Engineer: The target is a type IV pilus biogenesis protein from Rhodobacterales: MTQSTPAPSNATTAQAATQENTLPLTGVTLIGTVIAPSGPTAFVRLARGAVKRVTPGDRINGAIVAAIGEGTLHLQRGSSVTALTMPGS

The starting nanobody, numbered sequentially along its chain, is: QVQLQESGGGLVQSGGSLRLSCAASRNTLRDTLIGWYRQAPGNQRELVASILDPYNILYVDSVKGRFTISRDIAENTVYLQMNSLNPEDTAVYYCKGVRYRGGREYSYWGKGTQVTVSS

Predicted starting complex, target first:
Amino acid sequence: MTQSTPAPSNATTAQAATQENTLPLTGVTLIGTVIAPSGPTAFVRLARGAVKRVTPGDRINGAIVAAIGEGTLHLQRGSSVTALTMPGS
Amino acid sequence: QVQLQESGGGLVQSGGSLRLSCAASRNTLRDTLIGWYRQAPGNQRELVASILDPYNILYVDSVKGRFTISRDIAENTVYLQMNSLNPEDTAVYYCKGVRYRGGREYSYWGKGTQVTVSS
């Protein structure tokens, strides 16, 4: 059996270096935003590769989506806000 | 360098209304996520509502339908209209601004304003 059975690829496990902090958003990346009159939407790739569509008020790993701008996703946890930005930022 | 000043707190009867203001010292609201937070004695400071722009407004469930957040860019001020207040809304209310610029996060808190709702 290969270790690869549960963890399909190293690319998505971007790494030990930044995880373990308190493990809040490990492996979650912002892959797109749509700003429309009906409201903003963001698309995130979760650690296991699934894509989730979120709008303000939705949750990702316990954080609340506070705001979505062009290429930016603001996440609220407690009194802290963090941002995910499009790759390459 | 950016300073936030809350005002509008006070004592109000249950069922009443108050409007809080969060004034920024510089013309920076256009790119700033402003959040209102509250802290009751013995509790952690918690989010109440936030606004980046009219399409990016968040309310926590306990205040939906009772509180309205808005901003006035020309006045450099964010408001929190609080209606149908009840004693559980009693807390010090703080505003916080978060801005991303040049890949860096800048955040600033106001000093807080007391809201007391009597039964």
């Amino acid at each position: 059996m290969t270790q690869s059975t549960p963890a399909p690829s190293n690319a998505t496990t971007a790494q030990a270096a930044t995880q373990e902090n308190t493990l809040p958003l490990t492996g979650v990346t912002l892959i797109g935003t749509v700003i429309a009159p009906s409201g903003p939407t963001a698309f995130v790739r979760l650690a296991r590769g699934a894509v989730k569509r979120v709008t303000p008020g939705d949750r990702i790993n316990g954080a609340i989506v506070a705001a979505i701008g062009e290429g930016t996703l603001h996440l609220q946890r407690g009194s802290s806000v963090t941002a995910l930005t499009m790759p390459g930022s | 360098q950016v300073q936030l000043q809350e005002s509008g707190g006070g004592l109000v009867q249950s069922g009443g209304s108050l409007r809080l203001s969060c004034a920024a010292s510089r013309n920076t609201l256009r790119d700033t996520l402003i959040g209102w937070y509250r802290q009751a004695p013995g509790n952690q400071r918690e989010l109440v509502a936030s606004i980046l722009d009219p399409y990016n407004i968040l309310y926590v469930d306990s205040v939906k339908g009772r509180f309205t957040i808005s901003r006035d860019i020309a006045e450099n001020t964010v408001y929190l209209q609080m209606n149908s207040l009840n004693p559980e809304d009693t807390a010090v209310y703080y505003c916080k601004g978060v801005r991303y610029r040049g890949g860096r996060e800048y955040s600033y808190w106001g000093k807080g304003t007391q809201v007391t709702v009597s039964s």

Analyst: Every structure and binding outcome here is computed, not measured.

Engineer: In the binder, CDR2's Ser50 grazes target Ala66, while CDR3's Tyr100 contacts target His74 and Ala83, hydrogen-bonding to the latter's backbone. What's the verdict on S50D with Y100K?

Analyst: Unfavorable: much weaker predicted binding. The mutant has no reliable pose. Either new charge may be poorly accommodated, but their effects can't be separated.

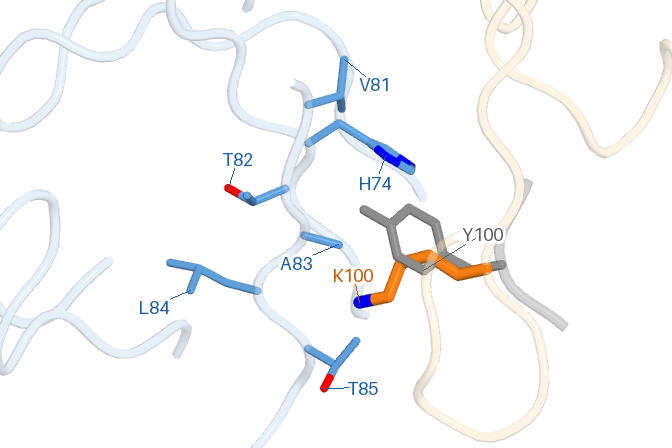
Y100K on the parent's pose near target His74 and Ala83, with the old side chain gray, the new orange and the target blue. Here and below, any dashes link polar atoms that lie close in one sampled model; some don't hold up in repeat predictions, and the text doesn't count them.

Engineer: CDR2's Leu52 rests against target Ala67. How does L52S affect recognition?

Analyst: Predicted recognition suffers badly, and no convincing complex forms. Serine is probably too small and polar to cover that alanine.

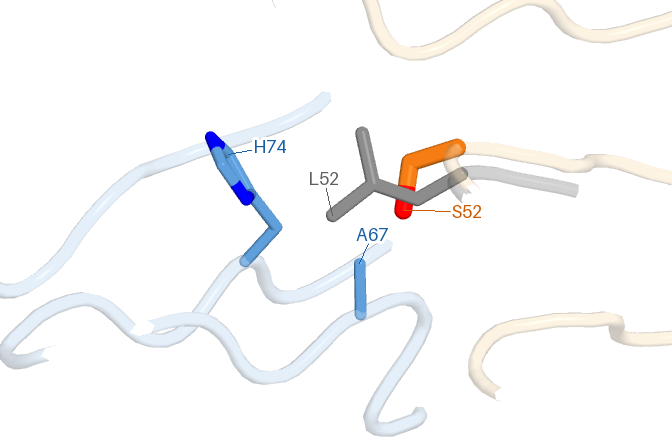
L52S near target Ala67 and His74.

Engineer: Would you expect S50W alone, at that light contact with target Ala66, to help the binder engage?

Analyst: No, it should hinder engagement severely. The pose becomes uncertain, perhaps because the rigid indole needs more room than serine leaves.

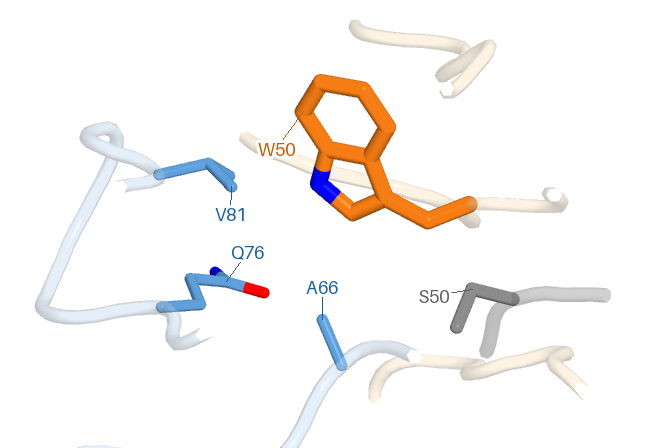
S50W near target Ala66, Gln76 and Val81.

Engineer: CDR2's Asn56 touches target Ala67 and Ile68, hydrogen-bonding to the Ile68 backbone. What's the net effect of N56M plus S50D, beside target Ala66?

Analyst: A large predicted loss, without a dependable pose. Methionine's side chain can't make that bond, though Asp50 could also be responsible.

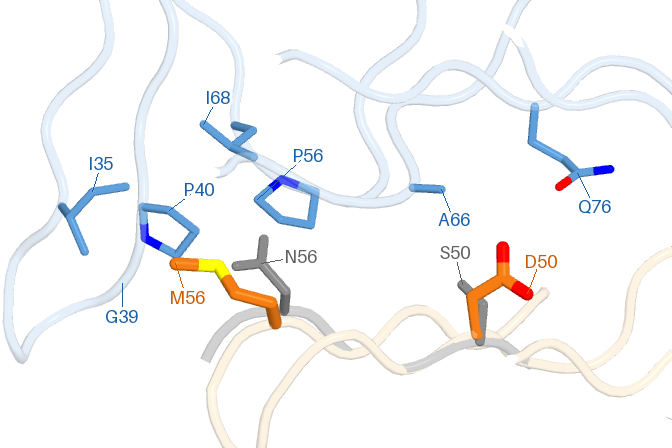
N56M and S50D on the parent's pose, near target Ala66 and Ile68.

Engineer: Does Y100V, replacing the tyrosine against target His74 and Ala83, leave the target bound more firmly?

Analyst: Yes, more firmly in the model, so this becomes the parent sequence. Val100 touches target Thr72 instead, and binder Tyr55 gains contact with target Pro40. A compact nonpolar side chain may let the loops settle better.

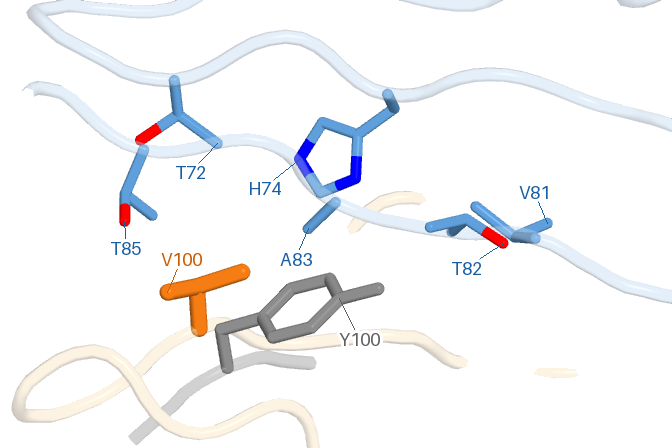
Y100V near target Thr72, His74 and Ala83.

Engineer: What's the verdict on L52D, at the leucine covering target Ala67?

Analyst: Unfavorable: far weaker predicted binding, with no credible pose. Burying a carboxylate against a methyl group is probably costly.

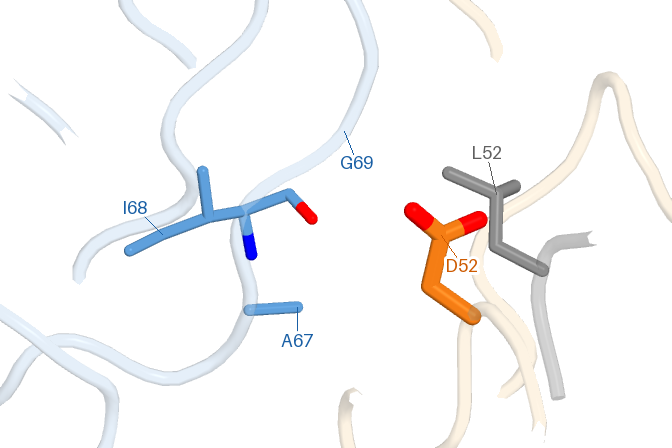
L52D near target Ala67, Ile68 and Gly69.

Engineer: CDR1's Leu33 lies against target His74, and CDR3's Lys96 hydrogen-bonds to the backbone of target Ser79. How does L33D with K96Q affect recognition?

Analyst: Modelled recognition suffers greatly, and the binder finds no clear placement. Losing either the nonpolar contact or lysine's bond might explain it.

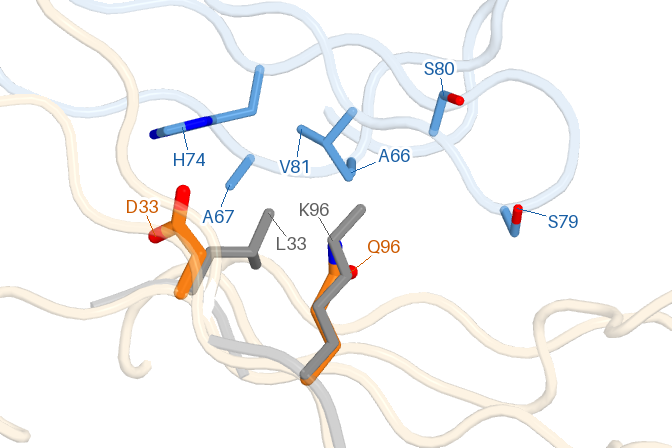
L33D and K96Q on the parent's pose, near target His74 and Ser79.

Engineer: CDR3's Glu105 contacts target Thr82 and Ala83, bonding to the Ala83 backbone. Would E105R help engagement?

Analyst: No, predicted engagement seems unaffected, so Glu105 stays. The pose moves: Arg105 touches target Ala83 and bonds to the backbone of target Val81, while binder Tyr55 leaves target Pro40. Charge seems secondary here.

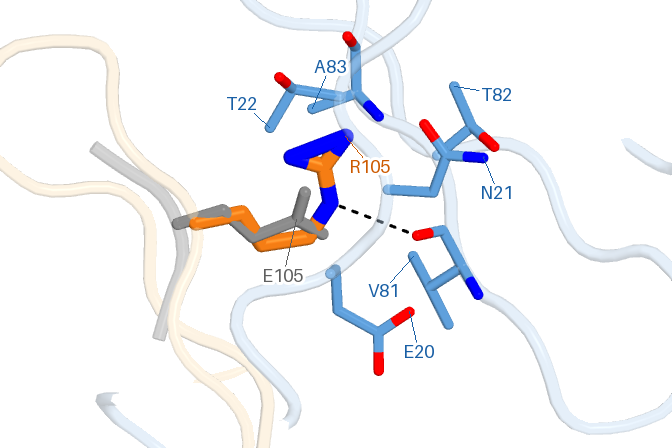
E105R near target Val81, Thr82 and Ala83, with the old binder on the new pose.

Engineer: What's the net effect of N56D, at the asparagine bonded to target Ile68's backbone?

Analyst: A heavy predicted loss, leaving no trustworthy pose. Aspartate keeps the shape but swaps a hydrogen-bond donor for a charge, which this spot may tolerate poorly.

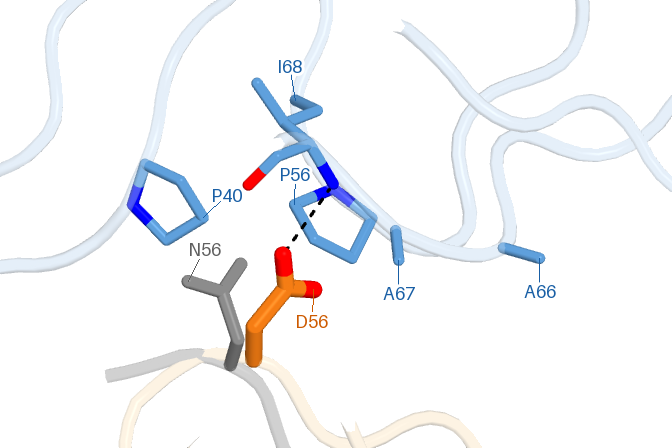
N56D near target Ala67 and Ile68.

Engineer: CDR2's Leu58 sits against target Ile64 and Ala66, and Ser50 brushes that alanine. Does S50R with L58Y hold the target more firmly?

Analyst: No, far less firmly, by prediction. Arg50 hydrogen-bonds to target Gln76 and the backbone of target Ala66, but Tyr58 makes no lasting contact, and framework Leu47 loses target Gln76. The new bonds apparently can't repay the lost packing.

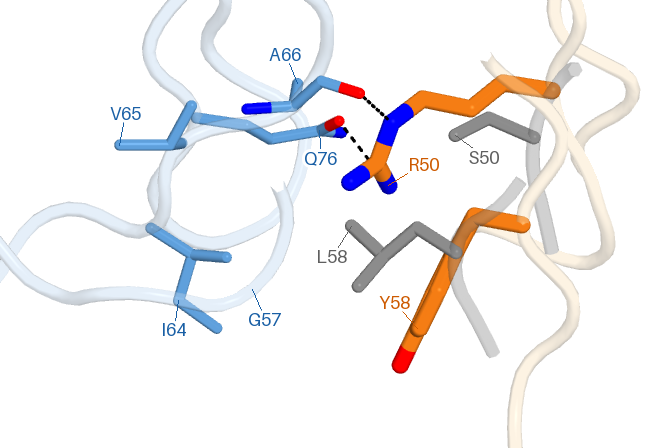
S50R and L58Y near target Ile64, Ala66 and Gln76.

Engineer: Leu52 covers target Ala67, and Glu105 meets target Thr82 and Ala83. What's the verdict on L52F with E105Q?

Analyst: Favorable: stronger predicted binding, and both enter the parent sequence. In an altered pose, Phe52 spans target Ala67 and His74, while Gln105 bonds to the backbones of target Val81 and Ala83. The broader ring or the amide, which both donates and accepts hydrogen bonds, could be responsible.

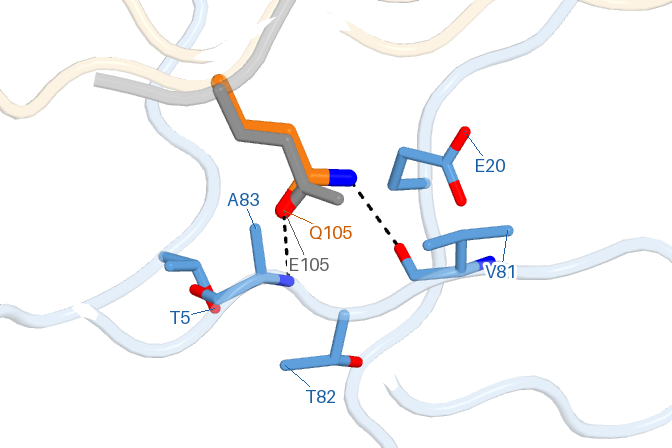
E105Q near target Val81, Thr82 and Ala83, with the old binder on the new pose.

Engineer: CDR3's Ser107 only skims target Ala14. How does S107D affect recognition?

Analyst: Predicted recognition improves, and Asp107 joins the parent sequence. It has no persistent target contact, the pose adjusts, and binder Gln105 loses target Thr82, so the contacts don't explain the gain.

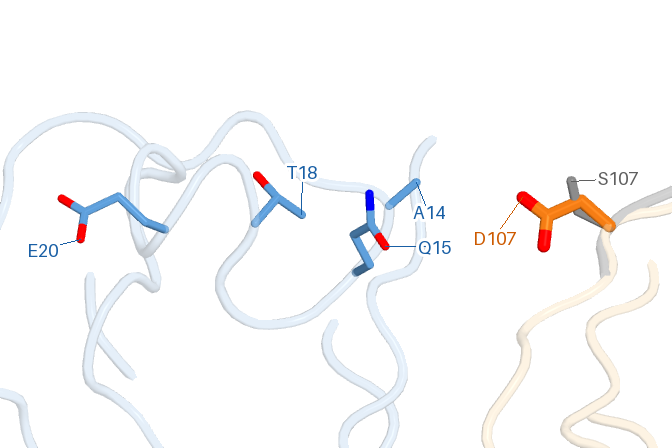
S107D near target Ala14, Gln15 and Thr18.

Engineer: Phe52 now lies across target Ala67 and His74. Would F52S help engagement?

Analyst: No, it should hinder engagement greatly. The binder shifts, and Ser52 scarcely reaches target Ala67. As with L52S, the likely cause is lost nonpolar bulk.

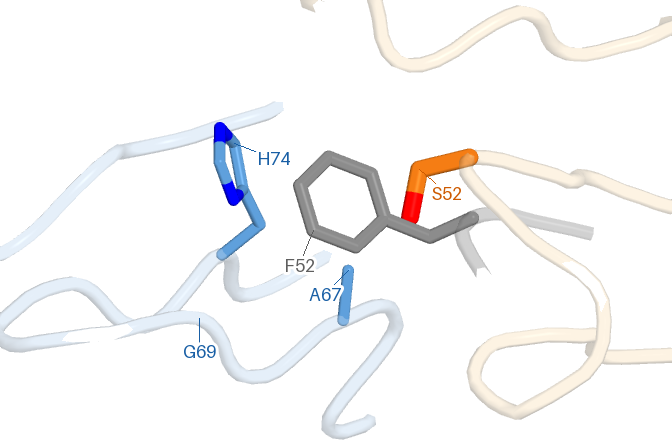
F52S near target Ala67, Gly69 and His74.

Engineer: CDR2's Pro54 has no stable target contact, while Leu58 meets target Ile64 and Ala66. What's the net effect of P54A with L58V?

Analyst: No net effect is predicted, so neither is kept. Ala54 stays clear, and Val58 trades target Ile64 for Pro56 and Gly57. Binder Leu33 gains target Ala66 as binder Gln105 loses packing against target Ala83, so the changes may cancel.

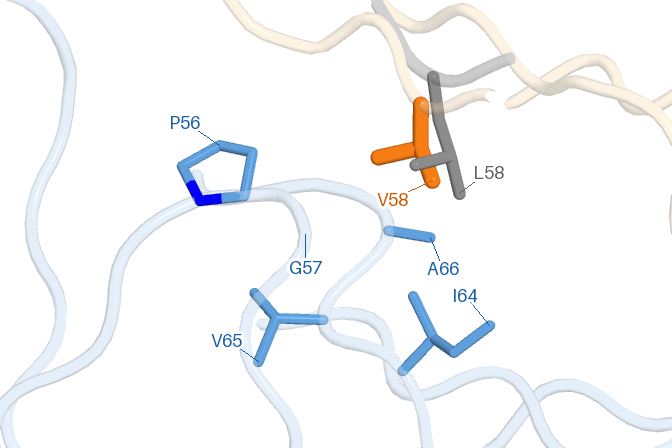
L58V near target Pro56, Gly57, Ile64 and Ala66.

Engineer: CDR2's Tyr55 leans on target Pro40. Does Y55S hold the target more firmly?

Analyst: No, about as firmly in the model, and Tyr55 stays. Ser55 just brushes target Pro40 and Pro56, and binder Asn56 packs less against target Ile68. The ring seems dispensable.

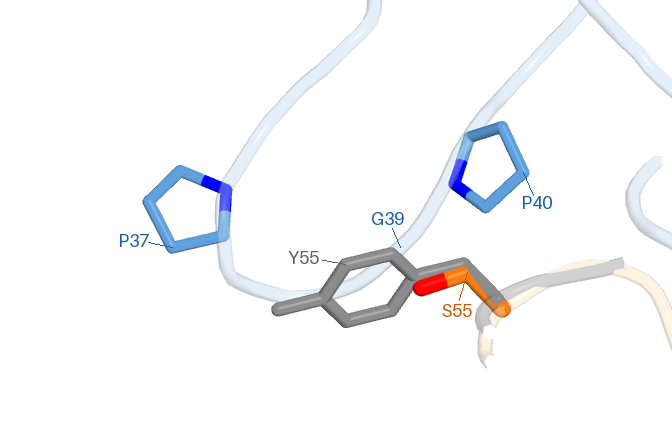
Y55S near target Pro37, Gly39 and Pro40.

Engineer: CDR3's Arg99 makes no consistent target contact. What's the verdict on R99L?

Analyst: Indifferent: no real predicted change, so it isn't adopted. The pose moves and binder Asn56 loses packing against target Ile68, but Leu99 also stays off the target, which probably explains the tolerance.

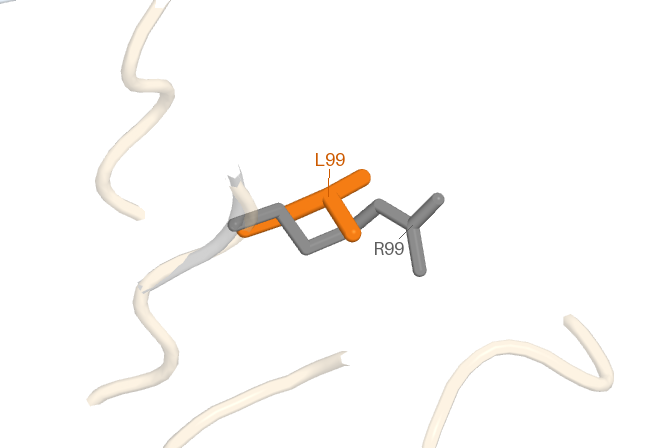
R99L, with the old binder on the new pose and no target residue close enough to draw.

Engineer: How does F52Y, at the ring against target Ala67 and His74, affect recognition?

Analyst: Predicted recognition looks essentially the same, and Phe52 remains. Tyr52 keeps both contacts and adds target Gly69. The ring likely does the work, with little from the hydroxyl.

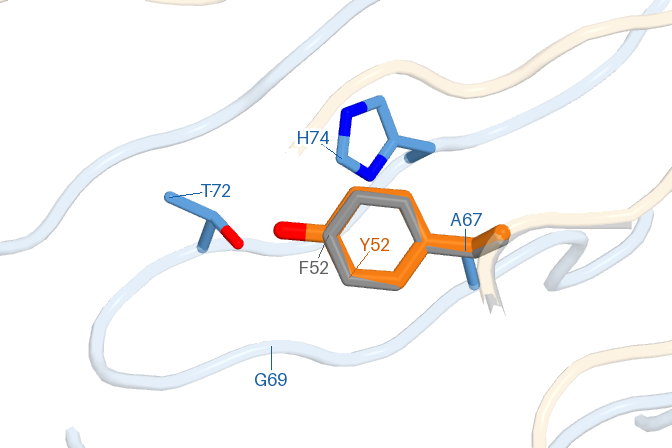
F52Y near target Ala67, Gly69 and His74.

Engineer: CDR3's Gly103 makes glancing contact with target Thr85. Would G103L help engagement?

Analyst: No, modelled engagement seems unaffected, so glycine stays. Leu103 also just skims that threonine, suggesting the added bulk finds nothing to fill.

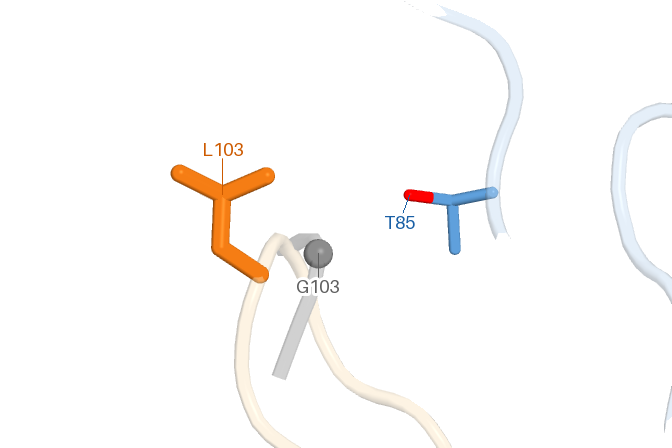
G103L near target Thr85.

Engineer: Asn56 meets target Ala67 and Ile68, and Leu58 meets target Ile64 and Ala66. What's the net effect of N56E with L58F?

Analyst: A large predicted loss. In a shifted pose, Glu56 keeps the bond to target Ile68's backbone and also reaches target Pro40 and Pro56, while Phe58 retains only target Ile64. Either the charge or the ring may fit poorly, echoing N56D and the mutant containing L58Y.

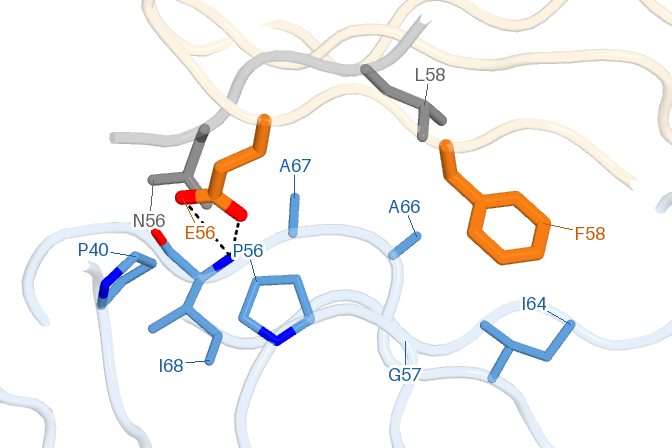
N56E and L58F near target Ile64, Ala66, Ala67 and Ile68.

Engineer: Which design comes out best overall?

Analyst: The one carrying L52F, Y100V, E105Q and S107D, with a confidently modelled interface and far stronger predicted binding than the start: QVQLQESGGGLVQSGGSLRLSCAASRNTLRDTLIGWYRQAPGNQRELVASIFDPYNILYVDSVKGRFTISRDIAENTVYLQMNSLNPEDTAVYYCKGVRVRGGRQYDYWGKGTQVTVSS

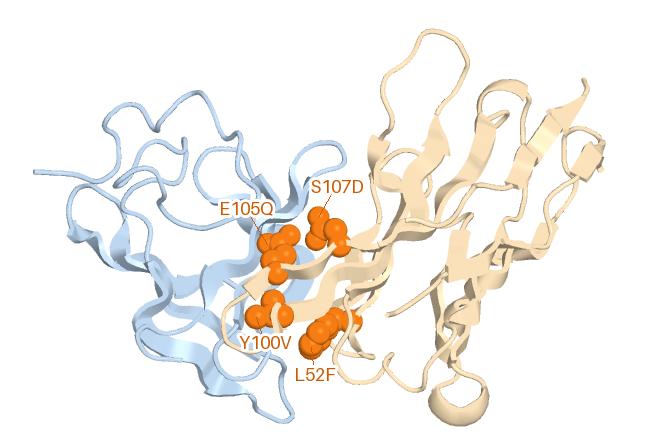
The final complex, with the target pale blue, the binder pale orange and the changed side chains as orange spheres.

Engineer: What does this target want from a binder?

Analyst: The predictions favor nonpolar cover for its strands and hydrogen bonds to their backbone. Binder position 52 needs a sizeable hydrophobic side chain over target Ala67, with phenylalanine and tyrosine about equal. They favor neutral Asn56 at target Ile68, an aliphatic residue at 58 by target Ala66, and valine over tyrosine at 100. Gln105, bonding to target Val81 and Ala83, gains only in company with Phe52, and the benefit of Asp107 is unexplained.

Binder Leu33 and Val98 cover target Val81, Lys96 bonds to target Ser79, and framework Tyr37, Arg45, Leu47 and Trp109 meet target Gln76 or Ser79, though none is varied alone. Binder positions 55, 99 and 103 tolerate the replacements tried.

The predictions argue against serine or aspartate at 52, aspartate at 56 and tryptophan at 50. Charges at 50, aromatics at 58 and the L33D and K96Q pair also look risky, but that evidence comes only from double mutants.